Mutating a nanobody against a bacterial DUF4351 domain-containing protein

Target sequence, possibly a single domain of the protein: MKSFLKKYFDQGRQEGHQEGRQEGEVRLLLRLLRKRFGDLPGWAEERLRLASSAMLETWSERILTASTLDEVFSEQNR

Starting nanobody: QVQLVESGGGSAQPGGSLRLSCAVSGSISFRSSLGWFRQAPGKQRELVARIYGFAGSTNYADSVKGRFTISRDNGWNTVYLQSNSLKPEDSAVYYCNVELYSASKGREYNYWGQGTQVTVSS

Modelled complex:
């Protein structure tokens, strides 16, 4: 009984923390992207809107070396 | 839940202007995009313009670039479409839309207004 209620509340708290962390990650990434590439086109913000934590991590690493905005968001095909 | 109410539709002459408004109630986050779609009789609903909830990036259909401008107020309570240099082919029902991605549920939620008619006489 107690375990069930605690589990329920912990799940809600974890989801809130994840959303807040992801918003912070996107805010930082947006600041860096604007600094390097200027105003973002809509397609780039669409990708940020849908991003998982793994994708945000990948893009944050690529921004250090990418030459173009497309290279930051590129899916490695071929 | 997000609720949307459009206004500002009506009749215009070719070359005229109309300003559409969409009252938005509900939460907006970086997971949101807000936009205008339109549907003419016998055609599929098409995207006109979109504005993103965090950085405010925009996207426009090619047919309206340079003529239409999407914007919003500071609080995201209202999204606007300024429609200039109107043509008869712009006649349609215009719908306000919000897309909200839920990362926790892994799915997209779409919210629509009731639509507002724009008629450009020939």
């Amino acid at each position: 009984m107690k375990s069930f209620l605690k589990k329920y509340f912990d799940q809600g708290r974890q989801e809130g923390h994840q959303e807040g962390r992801q918003e912070g990650e996107v805010r930082l990434l947006l600041r860096l992207l604007r600094k390097r590439f200027g105003d973002l086109p809509g397609w780039a913000e669409e990708r940020l809107r849908l991003a998982s934590s793994a994708m945000l991590e990948t893009w944050s690493e690529r921004i250090l070396t990418a030459s173009t905005l497309d290279e930051v968001f590129s899916e490695q095909n071929r | 839940q997000v609720q949307l109410v459009e206004s500002g539709g009506g009749s215009a002459q070719p070359g005229g202007s109309l300003r559409l408004s969409c009252a938005v109630s509900g939460s907006i986050s970086f997971r949101s995009s807000l936009g205008w779609f339109r549907q003419a009789p016998g055609k599929q609903r098409e995207l006109v313009a979109r504005i993103y909830g965090f950085a405010g990036s925009t996207n426009y259909a090619d047919s309206v670039k340079g003529r239409f401008t999407i914007s919003r107020d500071n609080g995201w309570n209202t999204v606007y479409l300024q429609s200039n240099s109107l043509k008869p082919e712009d006649s349609a029902v215009y719908y306000c839309n919000v897309e909200l991605y839920s990362a926790s549920k892994g799915r997209e939620y779409n919210y629509w207004g009731q639509g507002t008619q724009v008629t450009v006489s020939s």

The site was mostly helical. On the target, E19, Q22, E23, V26, R27, L30 and R34 formed one stretch, and E45, E46, L48, R49 and L50 formed another, followed by A51 in a loop. It therefore offered hydrophobic side chains set among charges of both signs, and the nanobody reached it with all three of its binding loops, CDR1, CDR2 and CDR3. Residues are numbered sequentially along each chain, without an antibody numbering scheme.

Every verdict on binding came from a prediction of the interface, so structures and outcomes alike were computed, not measured. At each step a script mutated the baseline, meaning the best design so far, and the variant was compared with it. All mutations were in the binder.

Step 1. Y52E replaced a CDR2 tyrosine that lay against the target's G42, E45, E46 and R49 and hydrogen-bonded to E46. The variant was predicted to bind worse, and the baseline stood. The complex could not be modelled with confidence. Glutamate probably fitted poorly because it removed a broad ring and put a negative charge beside two acidic target residues.

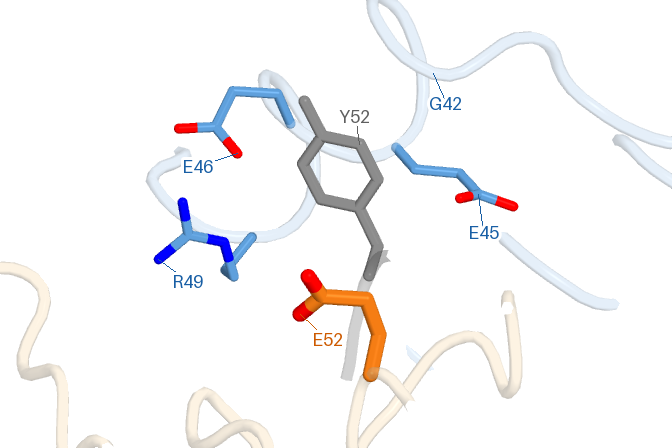
Y52E beside target G42, E45, E46 and R49, with the old side chain gray, the new one orange and target residues blue, as in all the close-ups. Each close-up shows one of several predicted models, with close polar atoms joined by dashes; the description keeps to bonds found in a majority of the models.

Step 2. F30V and S33W in CDR1 came with L100Y in CDR3. The binder's F30 had rested on target Q22, E23 and V26, while S33 and L100 only grazed target R49. Here the mutations sharply lowered predicted binding and were dropped. No reliable pose emerged. Shrinking F30 may have cost surface contact, or the new rings may have crowded R49.

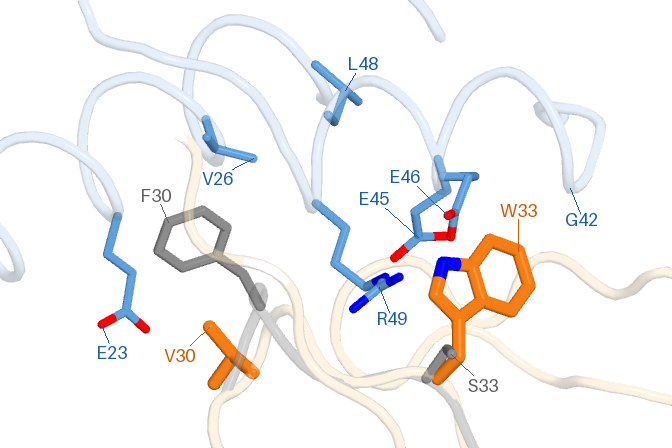
F30V and S33W overlaid on the baseline's pose, near target E23, V26, E46 and R49.

Step 3. F54L changed a CDR2 phenylalanine that touched target V26, R27 and L30, with a backbone hydrogen bond to E45. The predicted effect was favorable, and the variant became the baseline. Leucine kept those interactions and also reached target E45 and L48. Its branched hydrophobic side chain probably settled between the two helical stretches more easily than a flat ring.

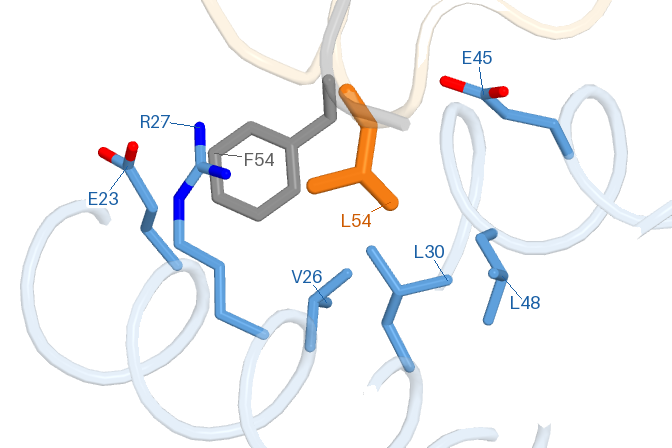
F54L among target V26, R27, L30, E45 and L48.

Step 4. F30Y added a hydroxyl to the ring lying on target Q22, E23 and V26. S57Q lengthened a CDR2 serine that hydrogen-bonded to target E45 and the backbone of L40. The variant's predicted affinity sank far below the baseline's, and it was discarded. Its placement was too uncertain to read contacts from. Both changes look modest, but a hydroxyl can be costly to bury, and glutamine may overshoot partners that suit serine.

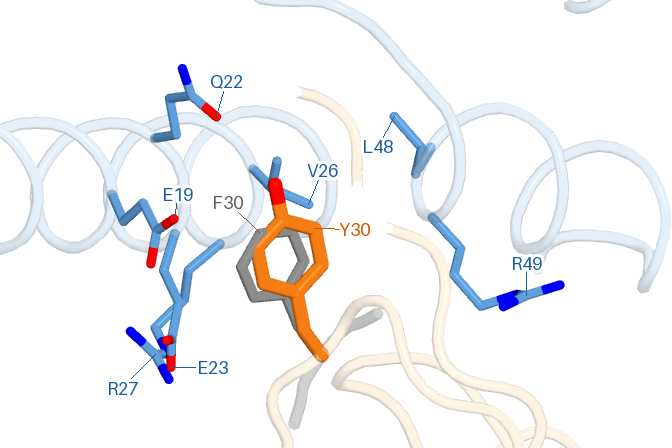
F30Y near target Q22, E23, V26 and R27.

Step 5. R31I removed a CDR1 arginine that formed a salt bridge with target E19 and hydrogen bonds to Q22 and the backbone of R49 and A51. Its own backbone also bonded to R49. As far as predicted binding went, R31I was strongly detrimental and was not kept. The model found no dependable arrangement. Arginine's long, charged side chain probably tied the two stretches of the site together, and isoleucine has neither the reach nor the hydrogen-bond donors for that.

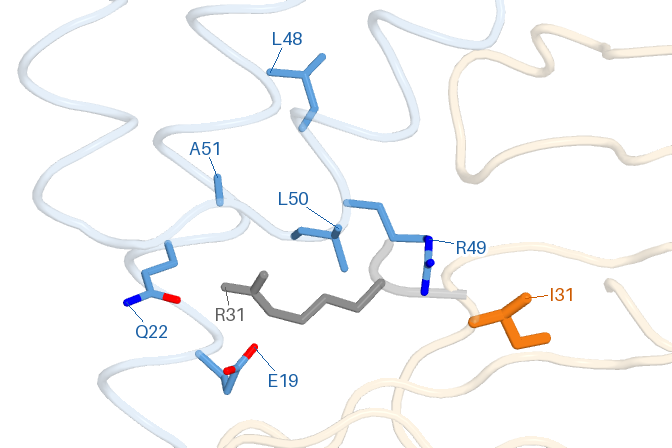
R31I overlaid on the baseline's pose, near target E19, Q22, R49 and A51.

Step 6. F30W, S33E and Y52N altered the ring over target V26, the serine at the edge of R49 and the tyrosine bonded to E46. This variant was predicted to bind worse, leaving the baseline unchanged. The binder's W30 kept the old contacts and added R49. E33 also touched R49 but sat near the like charge of target E46, and N52 only brushed E45. The binder's L54 lost its hold on E45 too. Repulsion and the missing ring at 52 plausibly outweighed any gains.

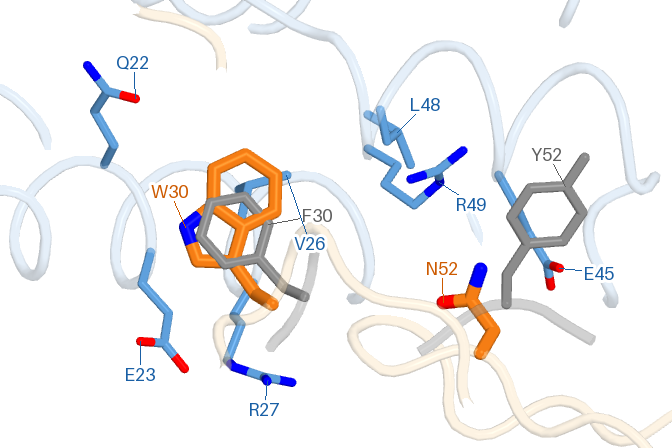
F30W and Y52N near target Q22, E23, V26, E45 and R49.

Step 7. F30N, G56S and E99Q touched all three loops. F30 had covered target V26, the G56 backbone had bonded to target E45, and E99 had formed a salt bridge with target R49 while lying near E46. Here predicted binding fell steeply, and the set was dropped. No trustworthy complex was obtained. Losing a hydrophobic ring, glycine's flexibility or the salt bridge could each have contributed.

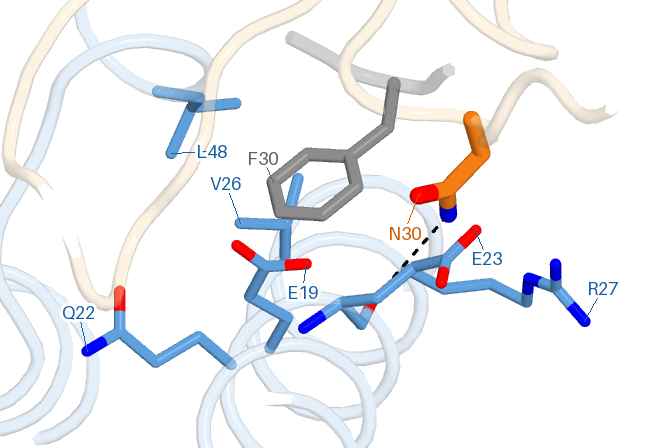
F30N near target Q22, E23, V26 and R27.

Step 8. Y52G, A55S and S104Y were made together. Y52 had spanned target G42, E45, E46 and R49. A55 had touched target L30, with backbone bonds to R34 and E45, and S104 in CDR3 had touched target E15. The prediction was strongly unfavorable, so the baseline stayed. S55 hydrogen-bonded to E45 and Y104 reached E15 and Q18, but G52 made no lasting contact, and the binder's S57 lost its bond to target L40. Gains at the rim apparently could not make up for an empty space at 52.

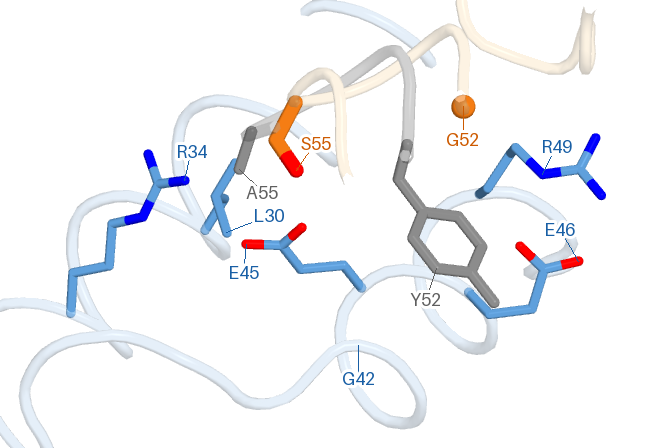
A55S and Y52G near target L30, R34, E45, E46 and R49.

Step 9. R31N shortened the arginine linking target E19 and Q22 to R49 and A51, and A55L enlarged the alanine beside target L30. Predicted affinity dropped well below the baseline's, and neither was retained. The pose was unresolved. Asparagine can donate hydrogen bonds but is short and uncharged, so it probably could not replace arginine, although crowding at 55 was also possible.

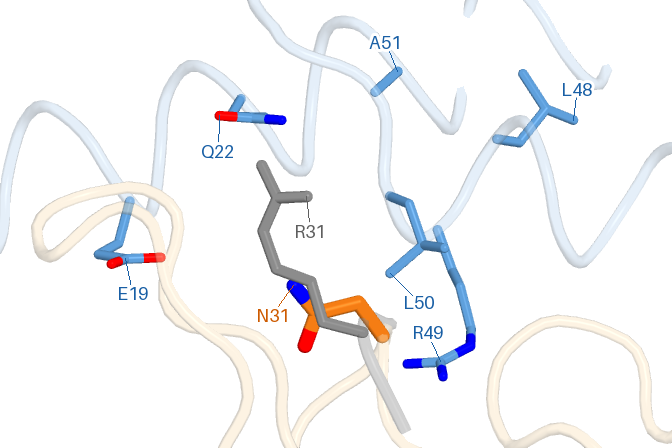
R31N near target E19, Q22, R49 and A51.

Step 10. F30K and Y101G removed two rings, one lying on target Q22, E23 and V26 and the other, in CDR3, on target L50. For predicted binding the pair was highly detrimental and was set aside. The nanobody could not be placed reliably. Lysine might have paired with E23, but both mutations probably left hydrophobic target surface poorly covered.

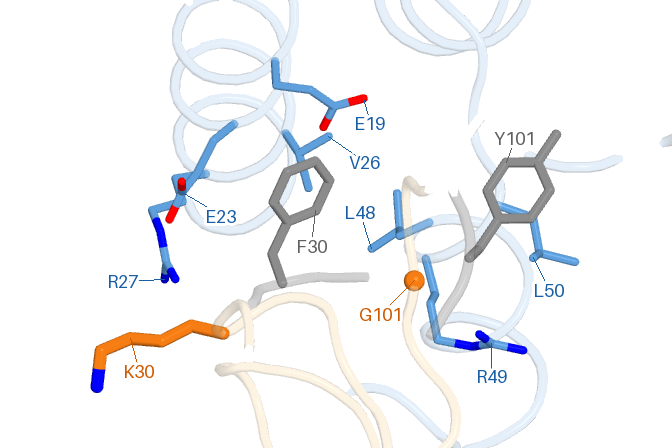
F30K and Y101G overlaid on the baseline's pose, near target E23, V26 and L50.

Step 11. S33Y, Y52W and G53A enlarged three residues. S33 had skimmed target R49, Y52 had lain along G42, E45, E46 and R49 with a hydrogen bond to E46, and G53 had just met E45. This variant was predicted to bind better and became the baseline. Y33 now hydrogen-bonded to E46 and leaned on R49, while W52 reached the hydrophobic V26 and L30 as well as E45 and R49. A53 made no persistent contact, and the binder's L54 traded target E45 and L48 for E23. The rings seem to have divided the work, with tyrosine supplying the polar bond and tryptophan covering hydrophobic surface, though no mutation was tested alone.

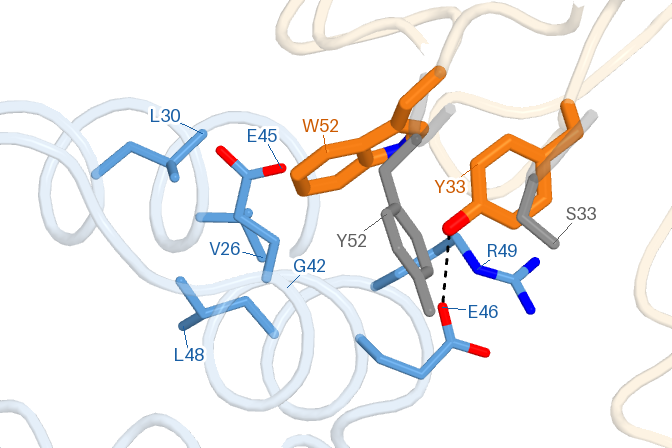
Y52W and S33Y among target V26, L30, E45, E46 and R49.

Step 12. F30V, Y33F and E108W came next. F30 had rested on target Q22, E23 and V26, and Y33 had bonded to target E46. E108 in CDR3 had formed a salt bridge with target R49 while close to E46. Here predicted binding was greatly reduced, and the baseline held. V30 still touched E23 and V26 but lost Q22, F33 had no hydroxyl for E46, and W108 lay against R49 and L50. The binder's W52 also slipped off V26 and L30. That shift and the lost hydrogen bond were plausible causes.

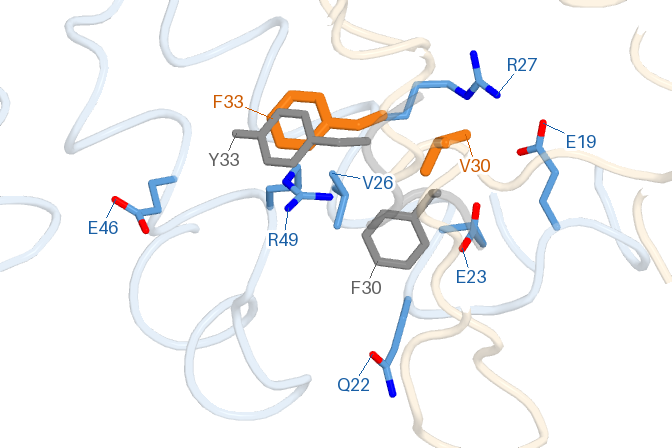
F30V and Y33F near target Q22, E23, V26, E46 and R49.

Step 13. R31V and W52R replaced the arginine bonded to target Q22, R49 and A51 and the tryptophan covering V26, L30, E45 and R49. The computed effect was very unfavorable, and both were dropped. No convincing pose was found. Valine could not supply arginine's side-chain bonds, and arginine at 52, despite the nearby glutamates, would probably suit neither the hydrophobic patch nor target R49.

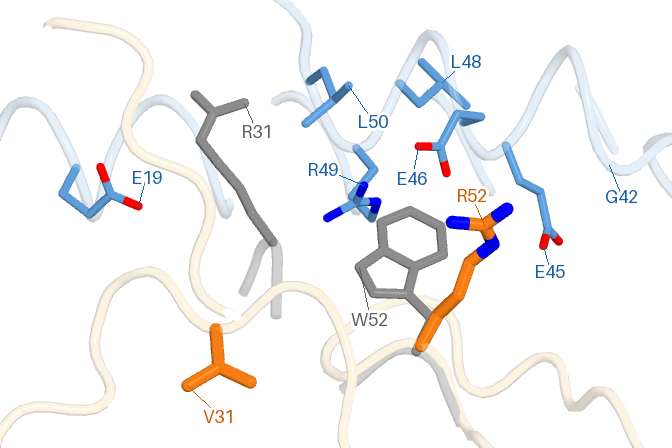
W52R and R31V overlaid on the baseline's pose, near target E19, E45, E46 and R49.

Step 14. A103P changed a CDR3 alanine that had no regular contact with the target. Predicted affinity stayed about level, and the baseline kept its alanine. Proline made no regular contact either. Although it restricts the backbone, it was apparently tolerated at this position outside the interface.

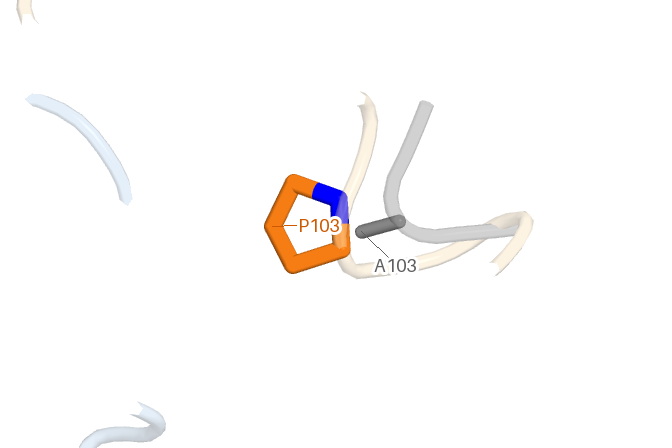
A103P, with no target residue close enough to be drawn.

Step 15. S29R, F30P and R31I rewrote a run of CDR1. S29 had lightly touched target E19, F30 had covered Q22, E23 and V26, and R31 had bonded to Q22, R49 and A51. In terms of predicted binding, the set was severely detrimental and was discarded. The modelled complex was unreliable. R31I had already been damaging alone, and an arginine at 29 did not rescue it in this combination, where proline may also have distorted the loop.

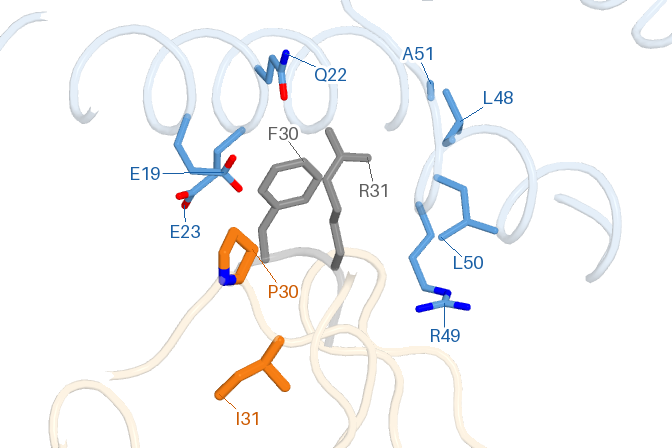
R31I and F30P overlaid on the baseline's pose, near target E19, Q22, E23 and R49.

Step 16. R31Q, L54N and A55W changed the arginine bonded to target Q22, R49 and A51, the leucine on E23, V26 and R27, and the alanine at the fringe of L30 and R34. The variant was predicted to bind far worse and was not kept. Its pose remained uncertain. Glutamine lacks arginine's charge, asparagine is a poor partner for V26, and tryptophan may have been too bulky at 55, so there were several possible reasons.

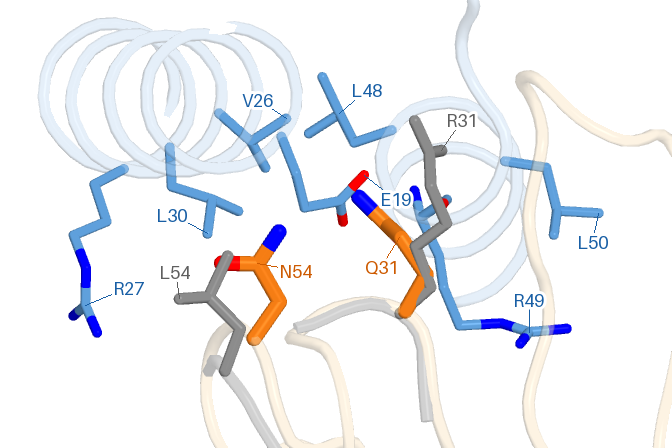
R31Q and L54N overlaid on the baseline's pose, near target E19, V26, R27 and R49.

Step 17. F30K, W52E and L54Y replaced residues that all touched target V26, with F30 also on Q22 and E23, W52 on L30, E45 and R49, and L54 on E23 and R27. Here predicted binding dropped heavily, and the baseline remained. There was no credible pose to inspect. Putting charges around V26 probably broke up the hydrophobic cluster, and glutamate at 52 had already fared poorly alone.

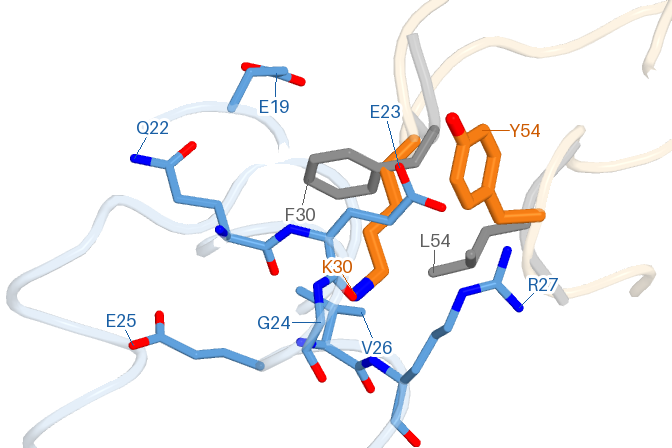
L54Y and F30K overlaid on the baseline's pose, near target Q22, E23, V26 and R27.

Step 18. S29T added a methyl group to the serine that grazed target E19. E108T removed the glutamate that paired with target R49 but lay near E46. The predicted effect was favorable, and this became the baseline. T29 sat more fully against E19, T108 made no sustained contact, and the binder's E99 regained a salt bridge with R49. The gain may have come from the closer fit at 29, from less repulsion near E46 while R49 still had a partner, or from both.

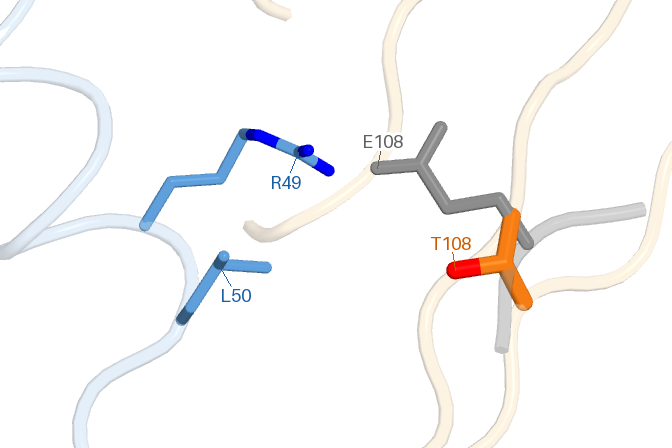
E108T near target R49 and L50.

Step 19. S57N replaced the CDR2 serine that hydrogen-bonded to target E45. Predicted affinity fell below the baseline's, and serine was retained. N57 bonded to both R34 and E45, and the binder's W52 gained contact with target L48. These contacts did not explain the decline, a reminder that more interactions need not mean a better design.

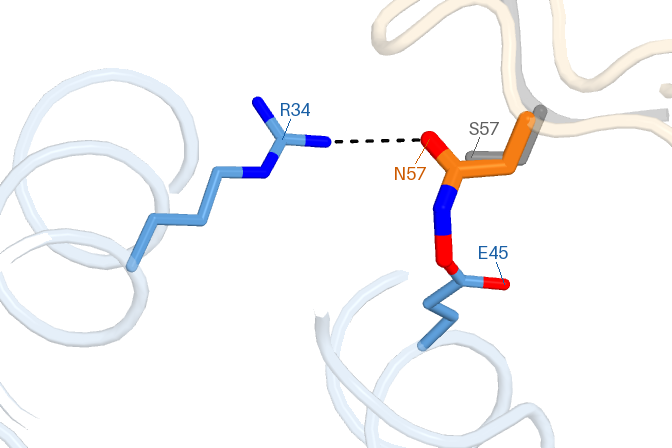
S57N beside target R34 and E45.

The best design overall was the baseline from step 18, carrying S29T, S33Y, Y52W, G53A, F54L and E108T. Its interface was modelled with confidence, and it was predicted to bind far better than the starting nanobody.

Final sequence: QVQLVESGGGSAQPGGSLRLSCAVSGSITFRSYLGWFRQAPGKQRELVARIWALAGSTNYADSVKGRFTISRDNGWNTVYLQSNSLKPEDSAVYYCNVELYSASKGRTYNYWGQGTQVTVSS

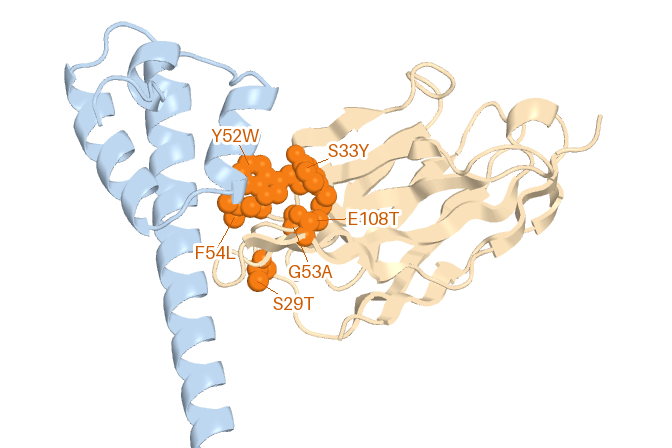
The whole final complex, with the target pale blue, the binder pale orange and the side chains that differ from the start as orange spheres.

The predictions favored a hydrophobic cluster around target V26, built from the binder's F30, W52 and L54, with W52 extending to target L30. Leucine was preferred to phenylalanine at 54, and position 52 seemed to need a large aromatic ring. Every variant that changed F30 fared worse, though each carried other mutations too. Around this cluster they favored well-matched polar partners: arginine at 31 for target E19, Q22 and the backbone of R49 and A51, tyrosine at 33 for E46, a small serine at 57 for E45, and glutamate at 99 for R49. The binder's T29 and Y101 covered target E19 and L50 at the edges.

The predictions argued against replacing R31, putting small or charged residues at 52, enlarging 57, and bringing extra negative charge near target E45 and E46. The evidence was firmest for R31I, Y52E, F54L and S57N, which were each tested alone, while the other preferences were inferred from combined mutations.